Mutations in a nanobody designed against the enamine deaminase RidA

The target was the enamine deaminase RidA from Actinomycetes.

Target sequence: MRNPTPVTSPAIGPAAGPYSPAVRVGDLLFVSGQGPFRPDGSQAGPTFHDQAEAVFDNIAALAAEAGTSLAHAVRIGCYLSTLAHFAEWNEACQRRLSAPHPARTTVPVALPGFDIEVDAVLWIPPASEDAASEDAAR

Starting nanobody, numbered sequentially along its chain: QVQLQESGGGLVQAGGSLRLSCAASGSTNGMILMGWYRQAPGKQRELVAVIDDGGTTYADSVKGRFTISRDNAKNTVYLQMDSLRPEDTAVYYCNALFDRGGLEDYWGQGTQVTVSS

The predicted pose of the binder on its target:
């Protein structure tokens, strides 16, 4: 499998423009910026916690379609409506991500009606290595 | 190393007021904002109010009732809490965010605010 392959999930609505929700290239999954939208199309909130959980749920759904998980995140880009949410963002990462922690960038940006958007790169392990890693984390 | 010391918590009746303060000490170069976050029993810690050089940010649930201010000479922020409600009951934490070639934040130990009906 040498060509990039788009990855979608039933939990993620169809792309509204010229992008894929995620793209697999070799053993890496590139996940486009995910907003805090639930599978039914509603926006999570009003709290930052609810929004961050929905964003991570969306990335996790795309990861599962590619045979990986948030435990294999290697790069995270986070876009916050304000750095006032940075402390809460750190707690969301502690809750949802695993060591070793991904390379990370966090910046304040204008967002249209929500407080967080996240893109990611995840490693896709071989099935036997993924099973061993999951068992070791237990 | 940065240390944050909160004060001003306590028990107050609904409709009452409290004023919290938080002083930052130690290596304070690179501080870009300070603010208040709260954790009610059984909930996650969440934003209350933040102040930086560009202005203030408030959670919708406290807007119009709480006012954040600062004294730059003392590296201190204040939270004036008016028209307090029982749902404001929480541990209130001070947080300071620094940019020192990467973003790092520091927490205070927290101060209890209890609003009785």
């Amino acid at each position: 499998m040498r060509n990039p392959t788009p990855v979608t999930s039933p939990a993620i609505g169809p792309a509204a423009g010229p992008y894929s929700p995620a793209v697999r290239v070799g053993d890496l999954l590139f996940v486009s910026g995910q907003g805090p939208f639930r599978p039914d199309g509603s926006q999570a909130g009003p709290t930052f916690h609810d929004q961050a959980e929905a964003v991570f749920d969306n990335i996790a759904a795309l990861a599962a379609e590619a045979g990986t998980s948030l435990a294999h995140a290697v790069r995270i880009g986070c876009y916050l409506s304000t750095l006032a949410h940075f402390a809460e963002w750190n707690e969301a990462c502690q809750r949802r991500l695993s060591a070793p922690h991904p390379a990370r960038t966090t910046v304040p940006v204008a967002l249209p009606g929500f407080d967080i958007e996240v893109d990611a790169v995840l490693w896709i392990p071989p099935a036997s290595e993924d099973a061993a890693s999951e068992d070791a984390a237990r | 190393q940065v240390q944050l010391q909160e004060s001003g918590g306590g028990l107050v009746q609904a409709g009452g007021s409290l004023r919290l303060s938080c002083a930052a000490s130690g290596s304070t170069n690179g501080m870009i904002l300070m603010g208040w976050y709260r954790q009610a029993p059984g909930k996650q810690r969440e934003l209350v109010a933040v102040i930086d050089d560009g202005g203030t940010t408030y959670a919708d649930s406290v807007k119009g009732r709480f006012t954040i201010s600062r004294d730059n000479a003392k590296n201190t922020v204040y939270l004036q809490m008016d028209s307090l409600r029982p749902e404001d009951t929480a541990v209130y934490y001070c947080n300071a965010l620094f940019d020192r070639g990467g973003l790092e934040d520091y927490w205070g130990q927290g101060t209890q605010v209890t609003v009785s009906s």

All structures and binding outcomes described here were computed predictions, not measurements.

1. Relative to the starting design, V50S + L103M was predicted to make the nanobody a better binder. In CDR3, Leu103 had touched only the target's Phe86, whereas the longer, more flexible methionine also reached helical Leu83 and Thr106 on a strand. In CDR2, Ser50 kept valine's contact with the target's Ala84, and Leu33 of CDR1 now met that alanine too. Broader nonpolar packing was a plausible cause, though neither mutation was tested alone. The variant became the running best.

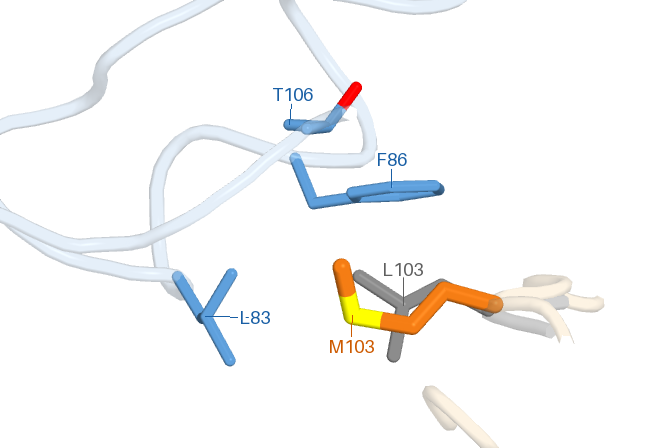
L103M beside the target's Leu83, Phe86 and Thr106, with the old side chain gray, the new one orange and target residues blue. Throughout, dashed lines are the polar contacts of just the one model drawn; some don't hold up in repeat predictions, and the text doesn't count them.

2. The L33V + L97W change seemed to hurt predicted binding badly. Leu33 had rested on the target's Leu83 and Ala84, and Leu97 of CDR3 on Leu83 and Phe86. The variant could not be docked reliably, so its contacts were unknown. Valine may have been too short, or tryptophan too bulky, for this hydrophobic patch. Both leucines stayed.

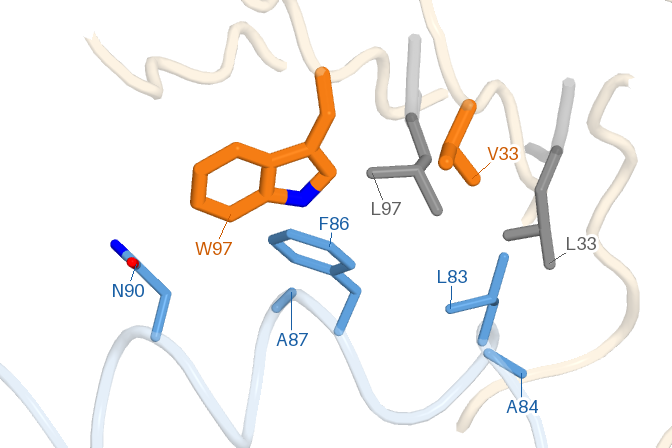
L33V and L97W with the target's Leu83, Ala84, Phe86, Ala87 and Asn90.

3. With M103L + D105L, predicted affinity fell sharply. Restoring leucine at 103 left only the Phe86 contact, giving up the target's Leu83 and Thr106. Nearby in CDR3, Leu105 lay against Phe86 and Ala87 as aspartate had, but its hydrocarbon side chain could not keep the hydrogen bond to the target's Asn90. Either change could have contributed, and neither was kept.

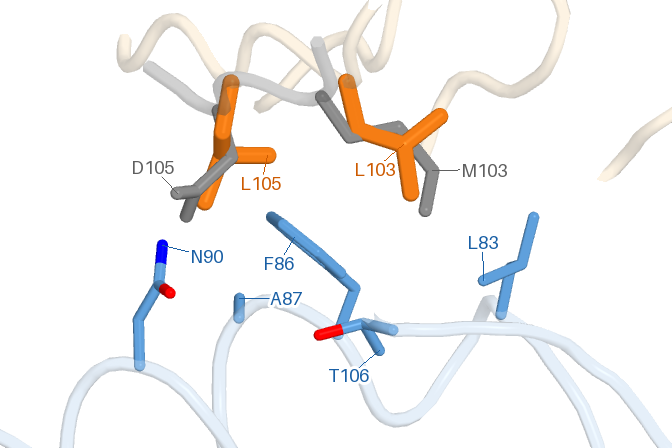
M103L and D105L with the target's Leu83, Phe86, Ala87, Asn90 and Thr106.

4. Compared with the running best, L97V + M103V gave a far poorer predicted binder, and no dependable model of the complex emerged. Leu97 and Met103 had both covered the target's Leu83 and Phe86. Valine is also hydrophobic, but shorter and branched close to the backbone, so reach probably mattered here as well as greasiness. The variant was discarded.

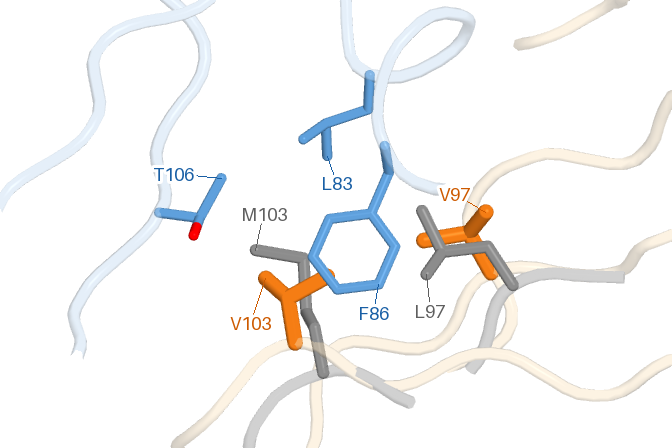
L97V and M103V with the target's Leu83, Phe86 and Thr106.

5. The L97G + D105E change appeared very damaging to modelled binding. Glycine removed the side chain that had lain on the target's Leu83 and Phe86, while glutamate kept the charge of Asp105 but extended it farther than the group that had bonded to Asn90. The binding orientation became uncertain. Lost hydrophobic cover was a reasonable suspicion, and the running best stood.

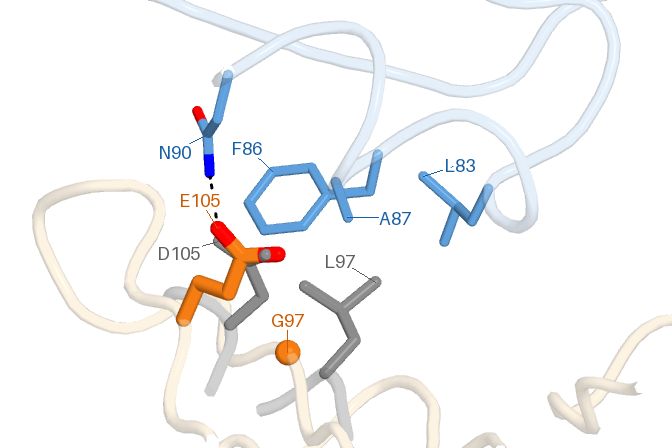
L97G and D105E with the target's Leu83, Phe86, Ala87 and Asn90.

6. For S50V + N95W, computed affinity went steeply down. Asn95 of CDR3 had only grazed the target's Ala87, while tryptophan pressed on both Phe86 and Ala87. Val50 still met Ala84. Elsewhere, however, the nanobody's Leu33 lost Ala84, Met103 lost Thr106, and framework Arg45 no longer packed against Glu91. The added bulk may have bought local contact by displacing the rest of the interface. Neither mutation was retained.

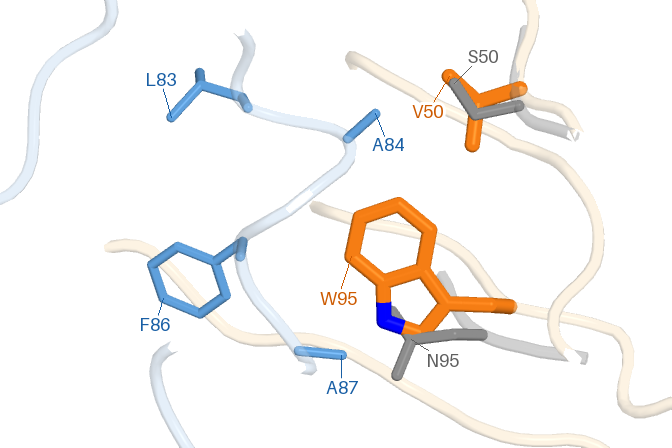
S50V and N95W with the target's Leu83, Ala84, Phe86 and Ala87.

7. Against the running best, S50G + D105G yielded a better predicted binder. Gly50 only brushed the target's Ala84, and Gly105 made no lasting contact, surrendering aspartate's packing on Phe86 and Ala87 and its hydrogen bond to Asn90. Meanwhile, framework Leu47 gained a contact with the target's His85. Removing the side chains may have let the helix settle differently against the nanobody, though the contacts did not fully explain the gain. The Asn90 bond was evidently dispensable in this combination. The variant became the running best, carrying Gly50, Met103 and Gly105.

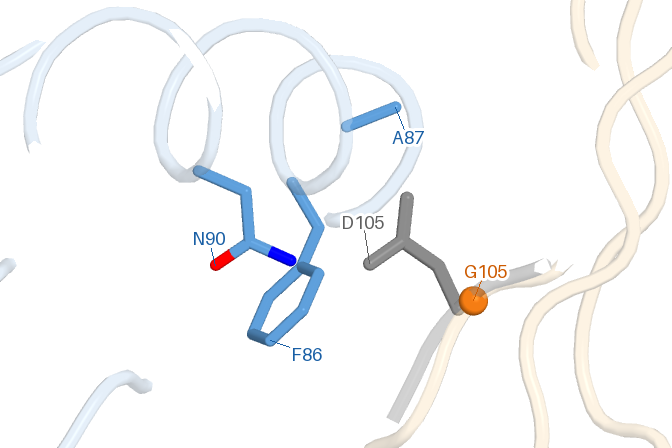
D105G with the target's Phe86, Ala87 and Asn90.

8. The L33S + T57V change seemed to weaken predicted binding greatly, leaving no trustworthy placement on the target. Serine put a small polar group where Leu33 had covered the target's Leu83 and Ala84. Valine removed the hydroxyl of CDR2 Thr57, which had only skimmed Thr82 and Ala84. The leucine's larger role made its loss the likelier cause, although this was not isolated. The variant was dropped.

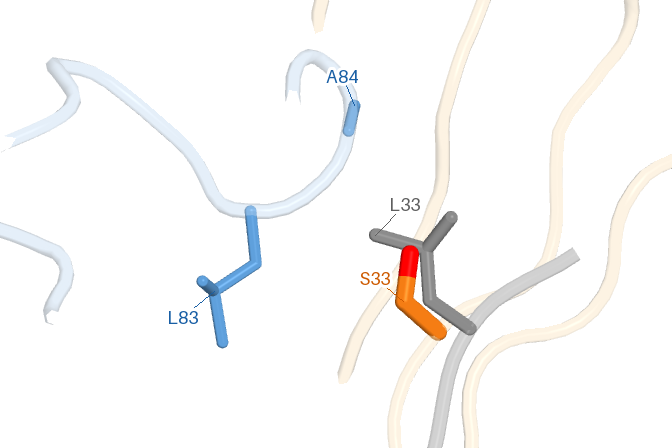
L33S with the target's Leu83 and Ala84.

9. With G50I + M103Y, expected affinity dropped far below that of the running best. Ile50 restored packing on the target's Ala84, but the nanobody's Leu33 lost that residue and Leu47 lost His85. Tyr103 kept Leu83 and Phe86 without methionine's contact to Thr106. A branched residue at 50 may have held the helix away, and a rigid ring may have fitted less well than a flexible chain. Gly50 and Met103 remained.

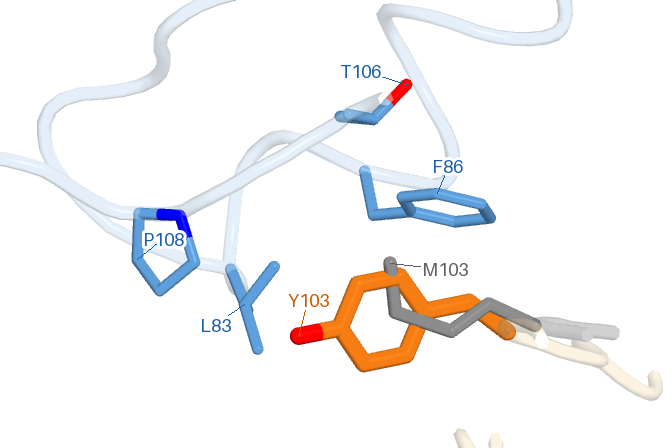
M103Y with the target's Leu83, Phe86, Thr106 and Pro108.

10. Relative to the running best, I32W + M103S made a much poorer binder in the prediction, which found no convincing docking. Ile32 of CDR1 had made only glancing contact with the target's Leu83, and tryptophan added considerable bulk at that edge. Serine was presumably too short and polar to replace methionine across Leu83, Phe86 and Thr106. Both mutations were set aside.

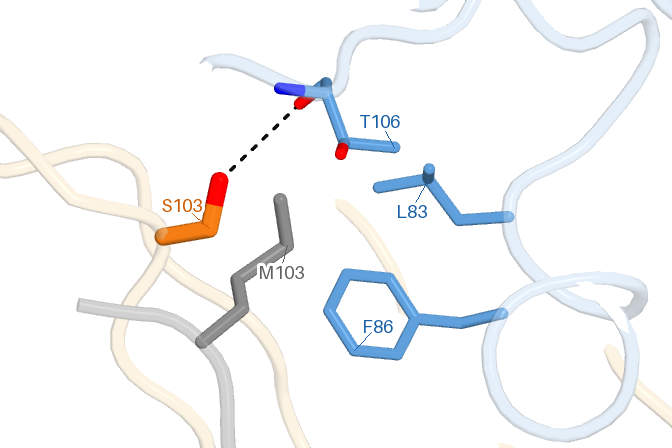
M103S with the target's Leu83, Phe86 and Thr106.

11. The L97T + M103I change appeared to hurt predicted binding. Thr97 lost the target's Leu83 and scarcely reached Phe86, while Ile103 kept Phe86 alone. Both new side chains branch at the first carbon from the backbone, and neither spanned the patch as its predecessor had. Thinner coverage of Leu83 offered a likely explanation, and the running best was unchanged.

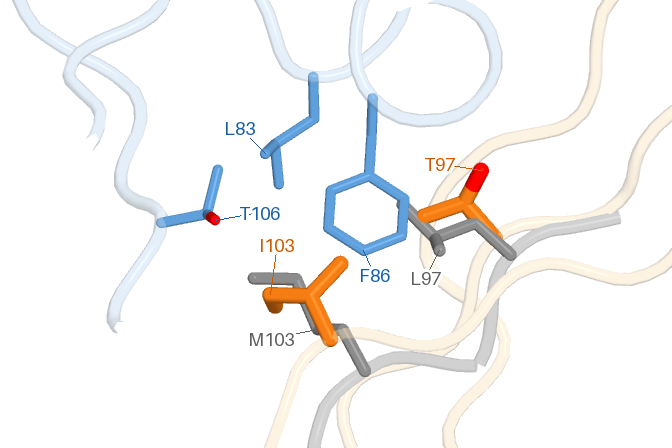
L97T and M103I with the target's Leu83, Phe86 and Thr106.

12. For L33T + G50F, modelled affinity declined heavily. Thr33 made no consistent contact, and the ring of Phe50 took over the target's Leu83 and Ala84, the former partners of Leu33. The nanobody's Thr57 also closed on Ala84, but Leu47 lost His85 and Met103 lost Thr106. Covering the same residues from another position apparently did not reproduce the original fit. The variant was not kept.

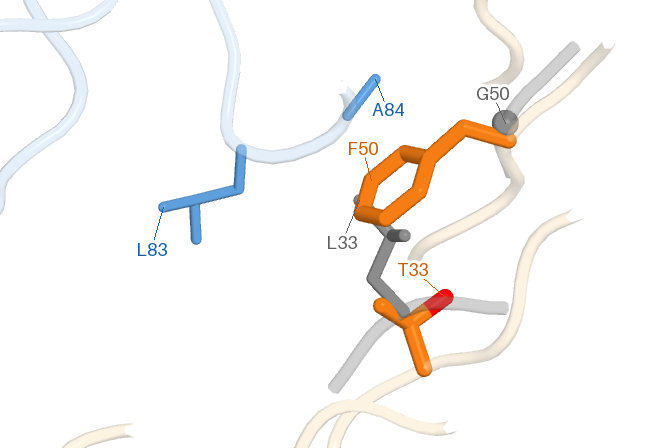
L33T and G50F with the target's Leu83 and Ala84.

13. Set against the running best, I32A + M103I was predicted to bind far more weakly. Ala32 gave up isoleucine's light touch on the target's Leu83, and Ile103 again held Phe86 without Leu83 or Thr106. In the framework, Arg45 lost its packing on Glu91 and Leu47 its contact with His85. These losses suggested that changes in the loops could shift the whole binding face. Neither mutation was carried forward.

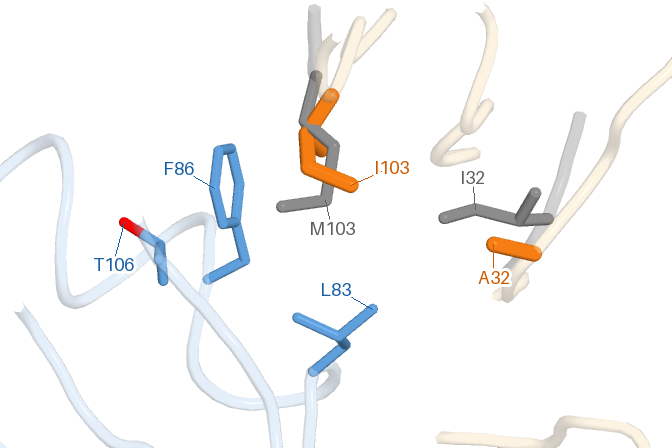
I32A and M103I with the target's Leu83, Phe86 and Thr106.

14. The N95Q + M103L change seemed to do great harm to predicted binding. Gln95, like asparagine, hardly touched the target's Ala87. Leu103 reached both Leu83 and Phe86 this time, but still missed Thr106. Framework Gln44 exchanged packing on the target's His49 for a hydrogen bond, Thr57 gained Thr82, and Arg45 stopped packing on Glu91. This mixture of gains and losses did not readily explain so large a decline. The running best stayed.

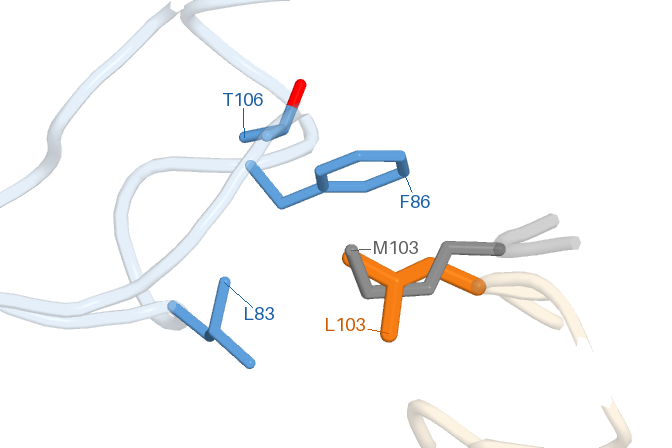
M103L with the target's Leu83, Phe86 and Thr106.

15. With N95L + L97F, computed affinity fell a long way, and the complex could not be modelled with confidence. Leucine replaced a polar residue at the margin of the target's Ala87, and phenylalanine enlarged the side chain facing Leu83 and Phe86. An aromatic partner for Phe86 was chemically plausible, but the two substitutions may have crowded the helix. The variant was discarded.

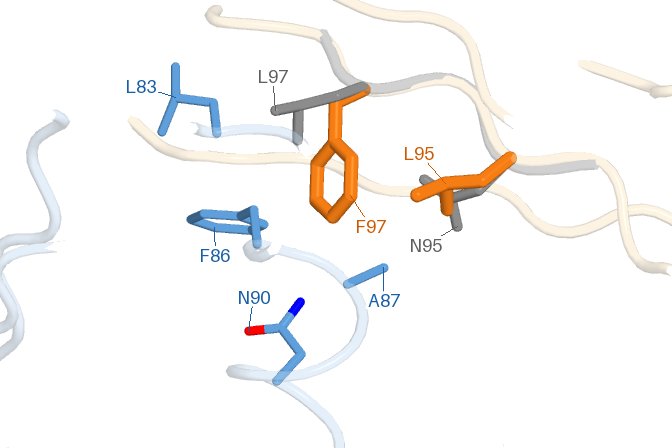
N95L and L97F, laid onto the earlier design's pose, with the target's Leu83, Phe86, Ala87 and Asn90.

16. Compared with the running best, T57N + L97N gave a much poorer predicted binder with no well-defined position on the target. Thr57 had been peripheral, near the target's Thr82 and Ala84. Asparagine at 97 roughly preserved leucine's shape but offered an amide to nonpolar Leu83 and Phe86, whose side chains cannot repay its loss of water with conventional hydrogen bonds. That mismatch was a likely contributor, and neither mutation was kept.

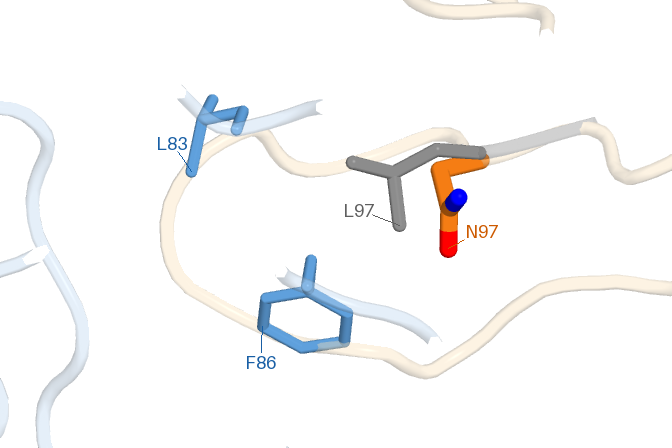
L97N, laid onto the earlier design's pose, with the target's Leu83 and Phe86.

17. The I32L + L97M change appeared to set modelled binding back severely. Leu32 lost isoleucine's faint contact with the target's Leu83, and Met97 retained Phe86 but also let go of Leu83. Both substitutions preserved hydrophobicity, so shape was the more probable issue: the methionine that suited position 103 did not reproduce leucine's contacts at 97. The running best was retained.

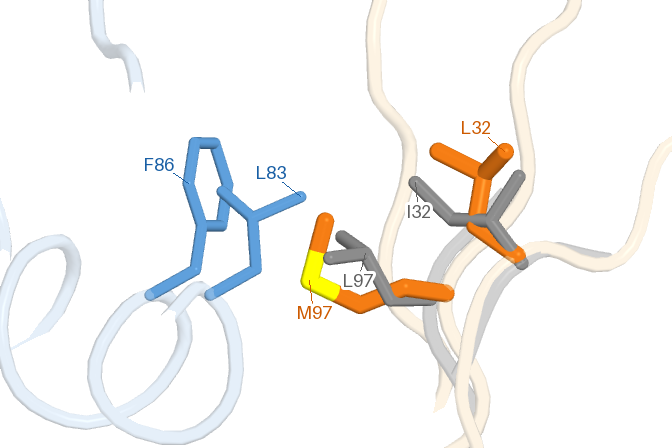
I32L and L97M with the target's Leu83 and Phe86.

18. For L33F + G50R, predicted affinity was far lower, and no reliable bound arrangement was found. Phenylalanine enlarged the residue that had fitted against the target's Leu83 and Ala84, while arginine introduced a long, charged chain where glycine had left room beside Ala84. Crowding or an unsatisfied charge could have been responsible. The variant was dropped.

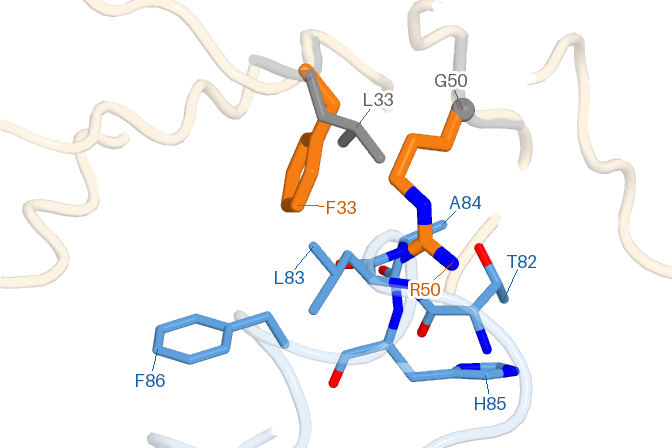
L33F and G50R, laid onto the earlier design's pose, with the target's Thr82, Leu83, Ala84, His85 and Phe86.

The best design overall was variant 7, which differed from the start by V50G + L103M + D105G. It was predicted to bind better than the starting nanobody, and its interface was modelled with confidence.

Final sequence: QVQLQESGGGLVQAGGSLRLSCAASGSTNGMILMGWYRQAPGKQRELVAGIDDGGTTYADSVKGRFTISRDNAKNTVYLQMDSLRPEDTAVYYCNALFDRGGMEGYWGQGTQVTVSS

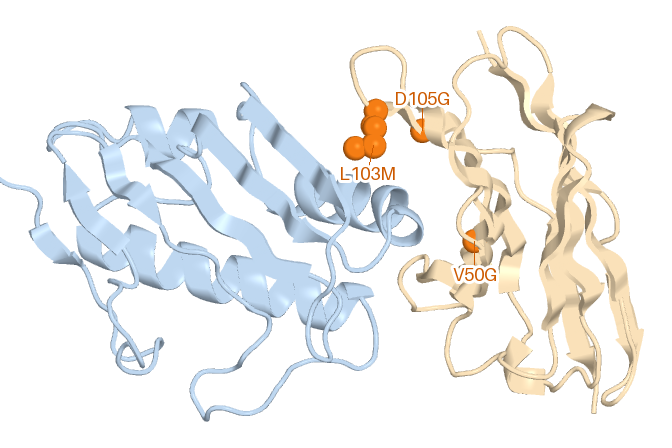
The whole final complex, with the target pale blue, the nanobody pale orange and the side chains that differ from the start shown as orange spheres.

The predictions favored aliphatic cover of the target's helical Leu83, Ala84 and Phe86: leucine at nanobody position 33 for Leu83 and Ala84, leucine at 97 for Leu83 and Phe86, and methionine at 103, the only residue tried there that also reached Thr106. Glycine at 50 and 105 completed the preferred combination, with Ile32, Thr57 and Asn95 left in place.

The framework, never mutated, supplied the rest of the modelled interface. Tyr37 hydrogen-bonded to the backbone of the target's Ala84 and packed on Ala87 and Glu88. Leu47 covered Ala84 and His85 and made a backbone hydrogen bond to Glu88. Arg45 formed a salt bridge with Glu91, Gln44 rested on His49, and Trp107 lay against Ala87.

Because mutations always came in pairs, these preferences were inferences. On that basis, the predictions favored avoiding shorter, polar or aromatic replacements at 33, 97 and 103, added bulk at 50 and 95, and any new local contact that came at the expense of packing elsewhere along the helix.